# Antibody design against UPF0235 protein OQ273_21240

The target is UPF0235 protein OQ273_21240 from Hoeflea prorocentri.

Target sequence, whose residues carry no prefix: MVLNVRLTPGASVDDLPGIESGADGRSYLKARVRSVAEKGKANMALITLLSKRTGLAKSSIHIRSGGKSRLKTVFLACAAGRMKDILARLENRS

Starting Fv, with heavy (H:) and light (L:) chains each numbered sequentially: VH: QVQLKESGPGLVAPSQSLSITCTVSGFSDTYYADHWVRQPPGKGLEWLGVIVGKLVQAYNSALMSRVSISKDNSKSQVFLKMKSLQTDDTAMYYCARGPLPTDDDLSTDLYWGQGTSVTVSS VL: QAVVTQESALTTSPGETVTLTCRSSTGAVTEENYANWVQEKPDHLFTGLIGGTSNRVPGVPARFSGSLIGDKAALTITGAQTEDEAIYFCALWHVFPLVFGGGTKLTVL

The two are predicted to dock like this:
Amino acid sequence: MVLNVRLTPGASVDDLPGIESGADGRSYLKARVRSVAEKGKANMALITLLSKRTGLAKSSIHIRSGGKSRLKTVFLACAAGRMKDILARLENRS
Amino acid sequence: QVQLKESGPGLVAPSQSLSITCTVSGFSDTYYADHWVRQPPGKGLEWLGVIVGKLVQAYNSALMSRVSISKDNSKSQVFLKMKSLQTDDTAMYYCARGPLPTDDDLSTDLYWGQGTSVTVSS
Amino acid sequence: QAVVTQESALTTSPGETVTLTCRSSTGAVTEENYANWVQEKPDHLFTGLIGGTSNRVPGVPARFSGSLIGDKAALTITGAQTEDEAIYFCALWHVFPLVFGGGTKLTVL
């Protein structure tokens, strides 16, 4: 499954504060990480944060596009039968 | 009873944008997968994309730069938007809804709308 | 991206058993692909037949059954009837999105 993520690097926290609508009409998962946007550090912190929230292994989480952009397309490699549980974990704040 | 109905513009000029609305009724408040599918004249079905809840979206990789799917839960509506239309985008456009795949013994059946015809012509 | 492949056309006769198949380019089809079968009749009439590989939609005649045969999903019509002349699509969930096959035109002579 594919997530649209708005990543804020260099934040004071590592968290997923909620979901927002973008100007393109798509919904984005907001993500904040302490790591700075340097040599993929923020991307690795995002993968770690998503792994912790969803229970998926880091190897199952791939940033497909958005490289240095704050807007990321993230692929979660999961069985279709796991999708409901993963969605519930992502939409509930910790 | 479950019903889906598409509403679209019918005729679109080349290079213009398409908006189609799917109105859904007869469903409970649970997670569903809302799909958009098209069928060009004389051809098979082409899956365009899916939205699940507010967060999860997936698109046909060949079309993902031109397609977006959104929803308005307060109106029970699902939207397809597609830009830069060309004549080969002429098709019947369908919305379909089904439950998420689970270990449930009930099937992952799709409920289909009646379809709306879109012709891309000058 | 995954490609789902079906026979382009099959011919059968009333009373015969016919099997349509559905193959994925990504590997063997399993229960985790939740195979769906959909019938298209004239005027773009789509009717769901089978979901989750083998689960018959309520109201679908018992002559329609779904299964896995070898590495493929299969739709079997036991005792085909003339009204079964239609186009049959399969769709497979992958780790990626739902993917439709090109459809099988079934002729009943």
């Amino acid at each position: 499954m594919v997530l649209n993520v708005r990543l804020t690097p260099g934040a004071s926290v590592d968290d997923l504060p909620g979901i927002e609508s973008g100007a393109d009409g798509r919904s984005y998962l907001k993500a904040r990480v302490r790591s700075v946007a340097e040599k993929g550090k923020a991307n690795m912190a995002l993968i770690t944060l998503l792994s912790k929230r969803t229970g998926l292994a880091k190897s199952s989480i791939h940033i497909r596009s958005g490289g240095k952009s704050r807007l990321k397309t993230v692929f979660l490699a999961c069985a279709a039968g796991r999708m409901k549980d993963i969605l519930a974990r992502l939409e509930n704040r910790s | 009873q479950v019903q889906l109905k598409e509403s679209g513009p019918g005729l679109v000029a080349p290079s213009q944008s398409l908006s189609i609305t799917c109105t859904v009724s007869g469903f409970s408040d649970t997670y569903y997968a809302d799909h958009w599918v098209r069928q060009p004249p004389g051809k098979g079905l082409e899956w365009l994309g899916v939205i699940v809840g507010k967060l999860v979206q997936a698109y046909n990789s060949a079309l993902m730069s031109r397609v977006s799917i959104s929803k308005d839960n307060s109106k029970s509506q699902v939207f397809l938007k597609m830009k830069s239309l060309q004549t080969d985008d002429t098709a019947m456009y369908y919305c379909a809804r089904g439950p998420l795949p689970t270990d449930d013994d009930l099937s992952t059946d799709l409920y289909w709308g009646q379809g709306t015809s879109v012709t891309v012509s000058s | 991206q995954a490609v789902v492949t079906q026979e382009s056309a099959l011919t059968t006769s009333p009373g015969e058993t016919v099997t349509l198949t559905c193959r994925s380019s990504t590997g063997a089809v399993t229960e985790e692909n939740y195979a769906n079968w959909v019938q298209e009749k004239p005027d773009h009439l789509f009717t769901g037949l089978i979901g989750g590989t083998s689960n018959r939609v309520p109201g679908v005649p018992a002559r329609f059954s779904g299964s896995l045969i070898g590495d493929k999903a299969a739709l079997t019509i036991t005792g085909a009837q003339t009204e079964d002349e239609a186009i049959y699509f399969c769709a497979l969930w992958h780790v990626f999105p739902l993917v439709f096959g090109g459809g099988t035109k079934l002729t009943v002579l």

All structures and effects on binding described here come from computation, not experiment.

## CDR-L3 and the heavy-chain loops

What does L:V95→D do in CDR-L3? In silico, it performs about as well as the starting design and is not kept. The valine only grazes M1, F75 and C78, and the aspartate similarly grazes C78, A79, A80 and M83. Such loose contact may explain why a charge matters little here.

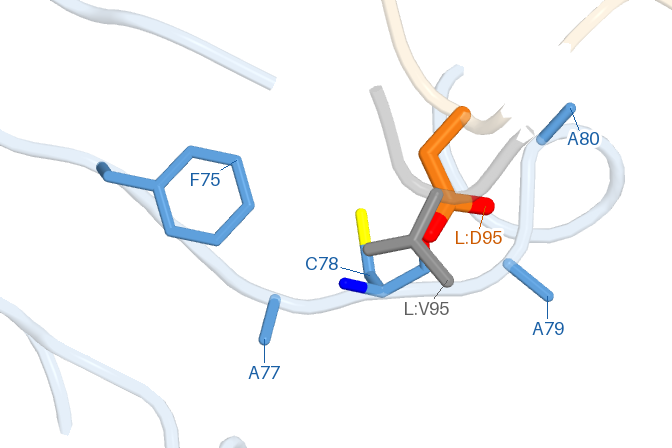
L:V95→D near target F75 and A77 to A80, with the old side chain gray, the new one orange and target residues blue. Only one of the repeated predictions is pictured each time, with dashes for its possible hydrogen bonds; the discussion ignores those that don't recur across predictions.

How does H:L55→W/H:P101→D fare? It underperforms the start in silico. Originally, H:L55 in CDR-H2 nestles among the hydrophobic L3, I19, L29 and L90, while H:P101 in CDR-H3 rests on A80. The mutant has no reliable pose, and the effects of added bulk and added charge cannot be separated.

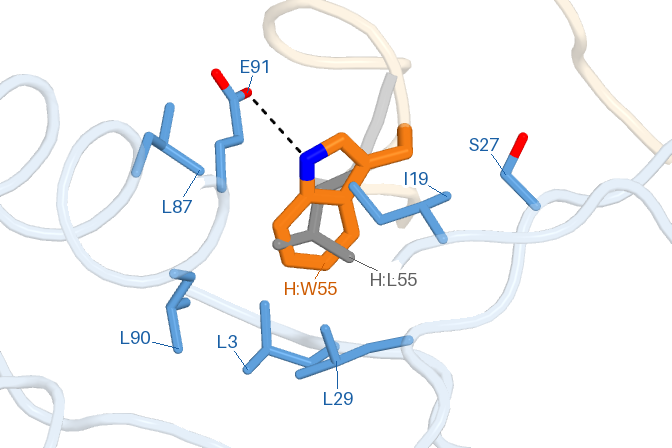
H:L55→W with target L3, I19, L29 and L90.

What happens with L:V95→M? The computed result is essentially unchanged, so valine stays. The longer, flexible methionine turns a glancing touch into packing against A77 and C78, but that brings no evident benefit.

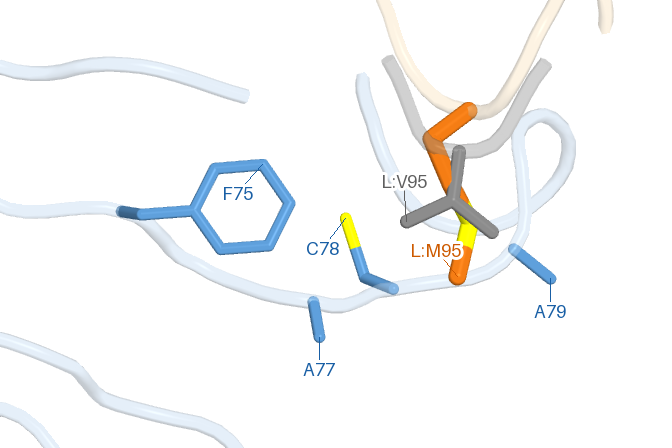
L:V95→M with target F75, A77, C78 and A79.

What comes of H:Y59→K/L:F96→L? This design underperforms in silico, and its placement is uncertain. In the start, H:Y59 of CDR-H2 lies against R26, while L:F96 of CDR-L3 has no stable contact. A lysine might repel that arginine, though either mutation could be responsible.

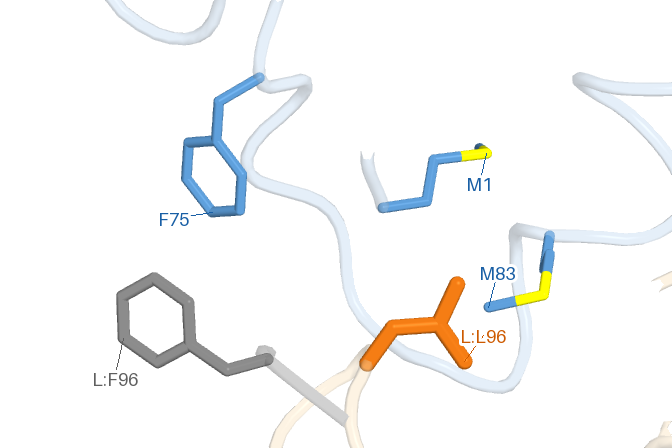
L:F96→L, laid onto the earlier design's pose, with target M1, F75 and M83.

And H:L100→F, in CDR-H3? It too underperforms the start in silico. The leucine packs against M83 and K84 on a target helix, whereas the phenylalanine design has no dependable pose. A rigid ring may fit this surface less well than an aliphatic side chain.

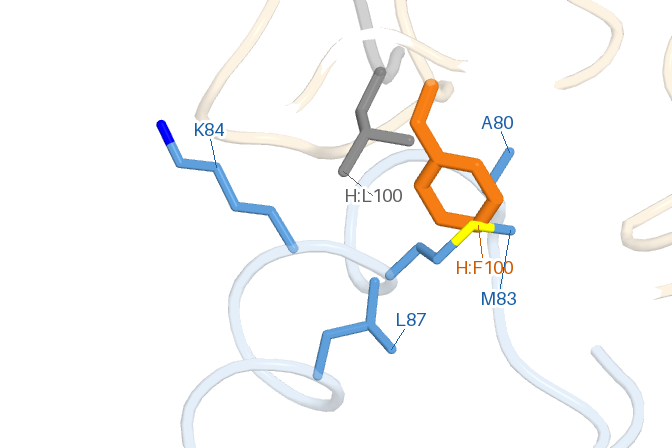
H:L100→F, laid onto the earlier design's pose, with target A80, M83, K84 and L87.

What is the effect of L:W93→K in CDR-L3? It outperforms the start in silico and becomes the best design so far. The tryptophan only brushes M83, and the lysine has no lasting contact. Elsewhere, H:D29 gains a salt bridge with K84, and the H:M64 backbone and H:S68 gain hydrogen bonds to R26 and the D24 backbone, respectively. The H:Y31 bond to E91, the H:K54 bond to S27 and H:V52 packing on L87 are lost. The benefit may be indirect, through a shift in how the heavy chain sits.

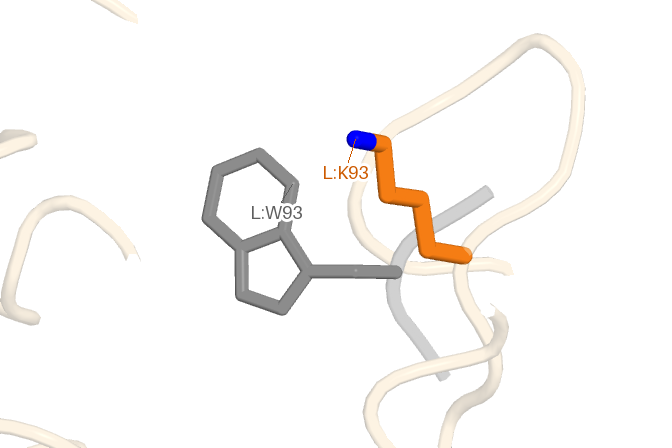
L:W93→K, with the old binder laid onto the new pose and no target residue close enough to draw.

## The hydrophobic patch and the neighboring helix

How does H:L55→F/H:L100→Y compare? It underperforms the best design so far by a wide margin in silico. Before the change, H:L55 packs against I19, L29, L90 and E91, and H:L100 against K84. With rings at both positions, no trustworthy pose emerges to show which is at fault.

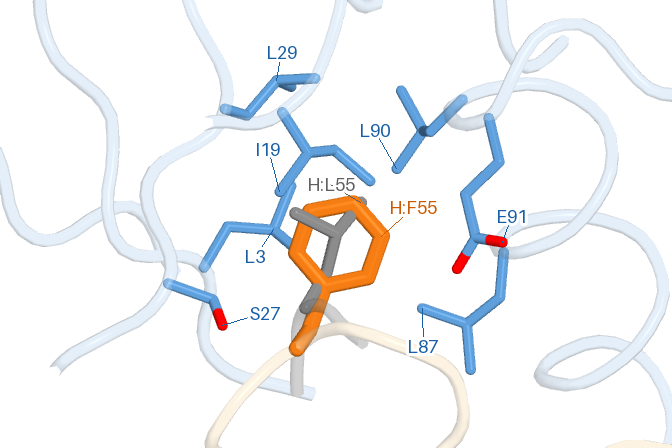
H:L55→F with target I19, L29, L90 and E91.

What about H:L100→V/H:D104→E, both in CDR-H3? The pair outperforms the best design so far in silico, and both mutations carry forward. Valine packs against M83 as well as K84, where leucine met only K84, while neither acid at H:104 holds a contact. A compact side chain may sit more snugly on the helix, but its contribution is not isolated.

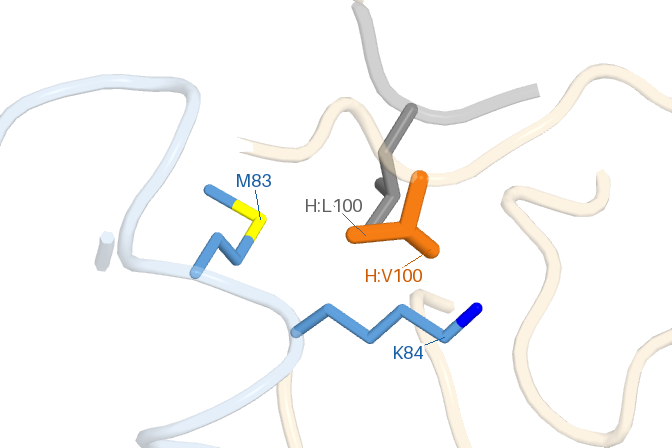
H:L100→V with target M83 and K84.

What does H:L55→W do on its own? It roughly ties the best design so far in silico and is not adopted. Tryptophan keeps the leucine's packing partners, adds L3 and still hydrogen-bonds to E91. H:Y31 gains a bond to E91 as the H:K54 backbone loses one. The patch can apparently accommodate a large ring, without a net gain.

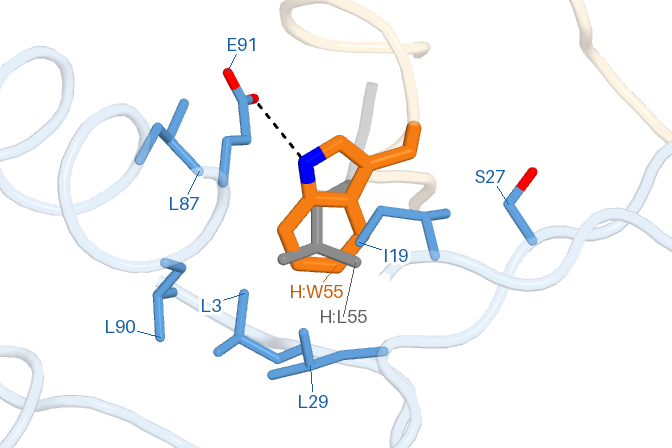
H:L55→W with target L3, I19, L29, L90 and E91.

Where does H:V100→Y/L:Y34→W lead? In silico, the design underperforms badly. Tyrosine at H:100 keeps M83 but loses K84, and in CDR-L1 the tryptophan gives up the faint contact that L:Y34 made with A80. This fits the idea that rings suit H:100 poorly, although the light-chain mutation may contribute.

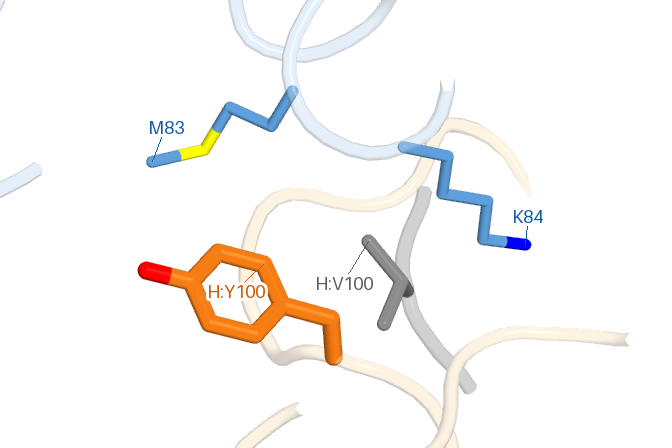
H:V100→Y with target M83 and K84.

How do H:G53→E/H:D103→Y work together? They heavily underperform the best design so far in silico. In CDR-H3, tyrosine packs on G81 and forms a backbone-to-backbone hydrogen bond with it, where aspartate hardly reached. In CDR-H2, the glycine skimmed L87 and E91, the glutamate skims only E91, and neighboring H:K54 loses its hold on E91. Placing one acid near another, or losing glycine's flexibility, could outweigh the new contacts.

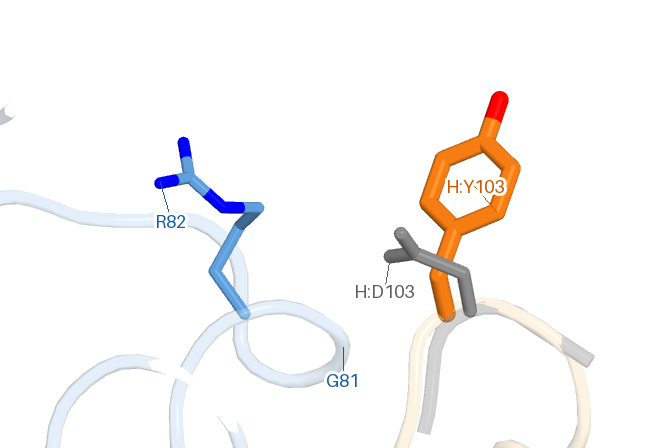
H:D103→Y with target G81 and R82.

## The heavy-chain loops around the helix

What results from H:Y31→L/H:L55→Y/H:P101→H? The design underperforms sharply in silico, with no convincing pose. It alters H:Y31 of CDR-H1, which lies along K84, L87 and A88, together with H:L55 in the hydrophobic patch and H:P101 at the fringe of A80 and G81. The loss cannot be assigned to any one of them.

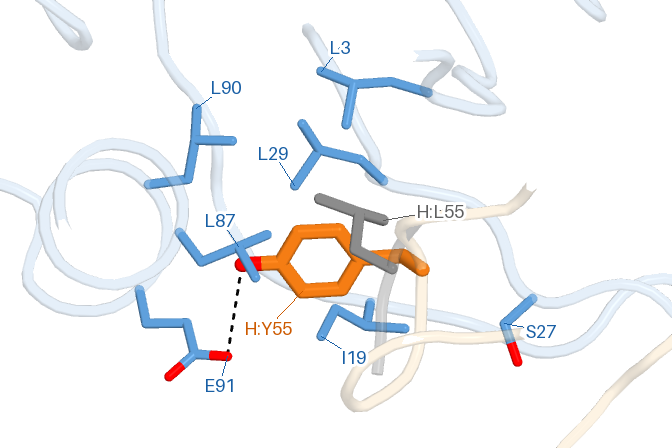
H:L55→Y with target I19, L29, L90 and E91.

How does H:S28→T/H:Y31→L, within CDR-H1, turn out? It outperforms the best design so far in silico and takes its place. Leucine covers K84, L87 and A88 as tyrosine did, and neither residue at H:28 engages the target steadily. H:S68 loses its bond to the D24 backbone. Leucine suits this largely nonpolar stretch of helix, but the contacts do not explain the gain.

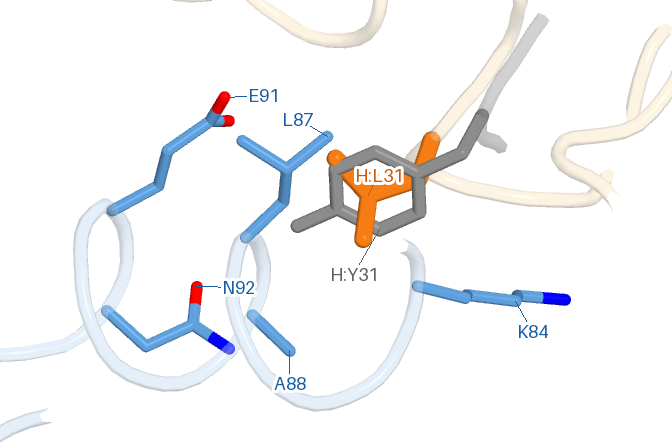
H:Y31→L with target K84, L87, A88 and E91.

What follows from H:P101→T alone? In silico it underperforms by a large margin. Proline lightly touches A80, G81 and K84, and threonine keeps no steady contact. The H:D29 salt bridge disappears, along with H:L31 packing on A88 and H:V52 packing on L87, while H:S68 and H:S70 gain contacts around D24 to R26. Proline's rigidity may hold CDR-H3 in a shape that seats the other loops on the helix.

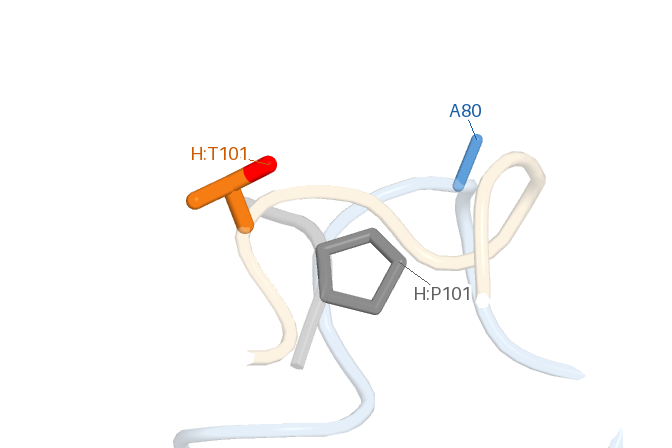
H:P101→T with target A80.

Does H:L55→I make a difference? Yes, it underperforms the best design so far in silico. Isoleucine keeps I19 and L29 and picks up L3, but loses L90 and E91. Branching closer to the backbone seems to cost it the helical side of the patch.

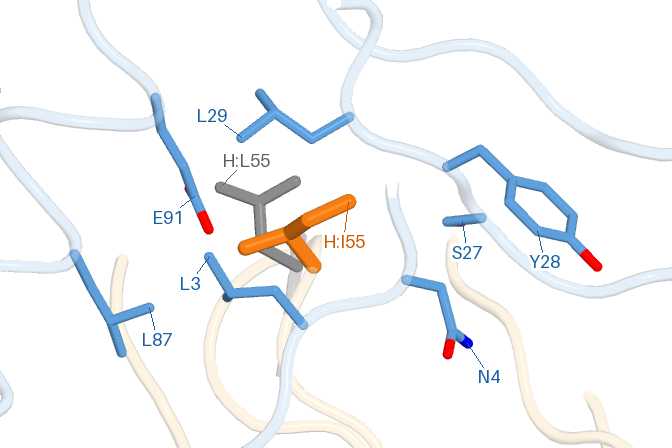
H:L55→I with target L3, L29, L87 and E91.

What does H:V52→I/H:Y59→H/H:P101→A produce? This design greatly underperforms in silico and cannot be placed with confidence. It changes the CDR-H2 residues that pack on L87 (H:V52) and R26 (H:Y59), and removes the proline. Given the threonine result, losing proline is a plausible cause, though not an isolated one.

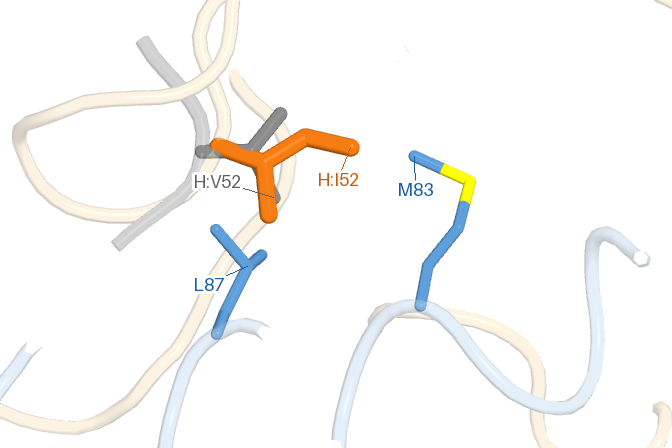
H:V52→I with target M83 and L87.

How does H:L55→F do alone? It severely underperforms in silico. Phenylalanine retains I19, L29, L90 and E91 and adds L3 and S27, so the contacts do not account for the drop. Nor does size alone, since the larger tryptophan was tolerated in an earlier design.

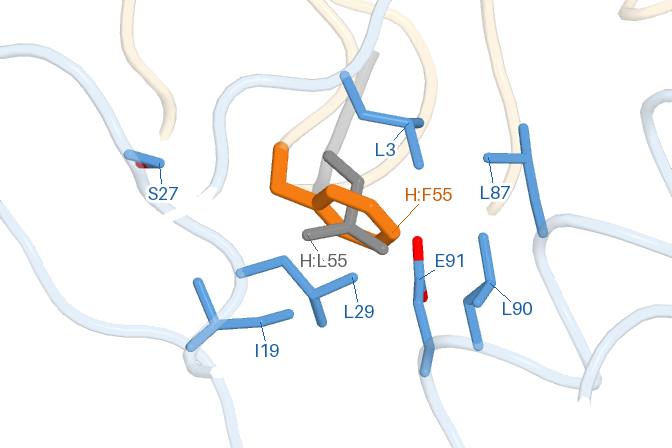
H:L55→F with target L3, I19, S27, L29, L90 and E91.

What happens with H:A58→R/H:D103→E/L:E32→D? In silico, it outperforms the best design so far, and all three mutations are kept. Where aspartate barely reached G81, the longer H:E103 packs on G81 and R82 and bonds backbone to backbone with G81. An acid may also suit the nearby arginine, though no salt bridge is seen. H:58 in CDR-H2 and L:32 in CDR-L1 have no steady contact before or after. H:Q57 gains packing on R26 and a bond to the G25 backbone, while H:M64 and H:V67 lose their backbone bonds to R26. No single mutation can be credited.

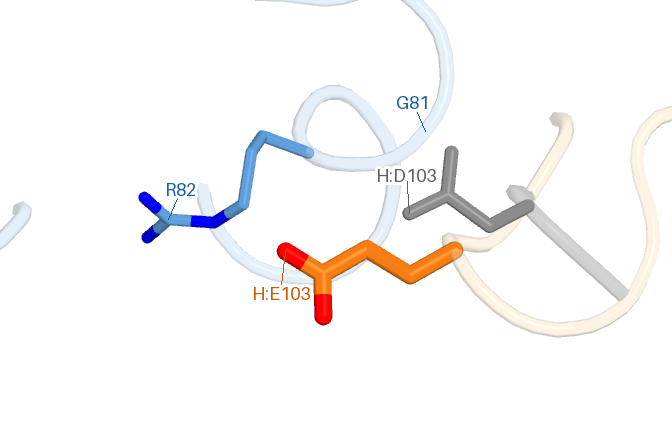
H:D103→E with target G81 and R82.

## What the target wants from a binder

The best design overall combines H:S28→T/H:Y31→L/H:A58→R/H:L100→V/H:D103→E/H:D104→E/L:E32→D/L:W93→K. It far outperforms the start in silico, with a confidently predicted interface.

Its sequence is: VH: QVQLKESGPGLVAPSQSLSITCTVSGFTDTLYADHWVRQPPGKGLEWLGVIVGKLVQRYNSALMSRVSISKDNSKSQVFLKMKSLQTDDTAMYYCARGPVPTEEDLSTDLYWGQGTSVTVSS VL: QAVVTQESALTTSPGETVTLTCRSSTGAVTEDNYANWVQEKPDHLFTGLIGGTSNRVPGVPARFSGSLIGDKAALTITGAQTEDEAIYFCALKHVFPLVFGGGTKLTVL

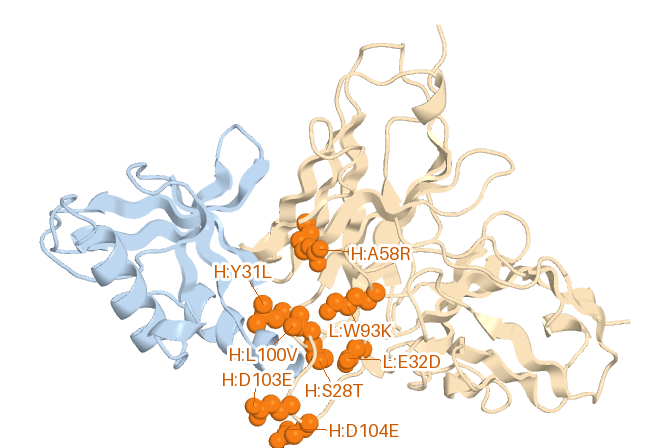
The whole final complex, with the target pale blue, the binder pale orange and side chains that differ from the start as orange spheres.

The predictions favor an interface carried by the heavy chain, with aliphatic side chains at its center. H:L55 sits among I19, L29, L87, L90 and E91, while H:L31, H:V52, H:V56 and H:V100 cover the helix face formed by M83, K84, L87 and A88.

Polar groups surround this core. H:D29 pairs with K84, the H:K54 backbone bonds to S27 and E91, H:Q57 bonds to the G25 and S27 backbones, and H:E103 lies on G81 and R82. The predictions also favor proline at H:101, despite its slight contact, and lysine over tryptophan at L:93.

They disfavor isoleucine or phenylalanine at H:55, aromatic rings at H:100 and replacing H:P101. Changes at H:G53 and H:Y59 are suspect too, though tried only in combination. Extra contacts alone are a poor guide, since methionine at L:95 and tryptophan or phenylalanine at H:55 all add them without improving predicted binding.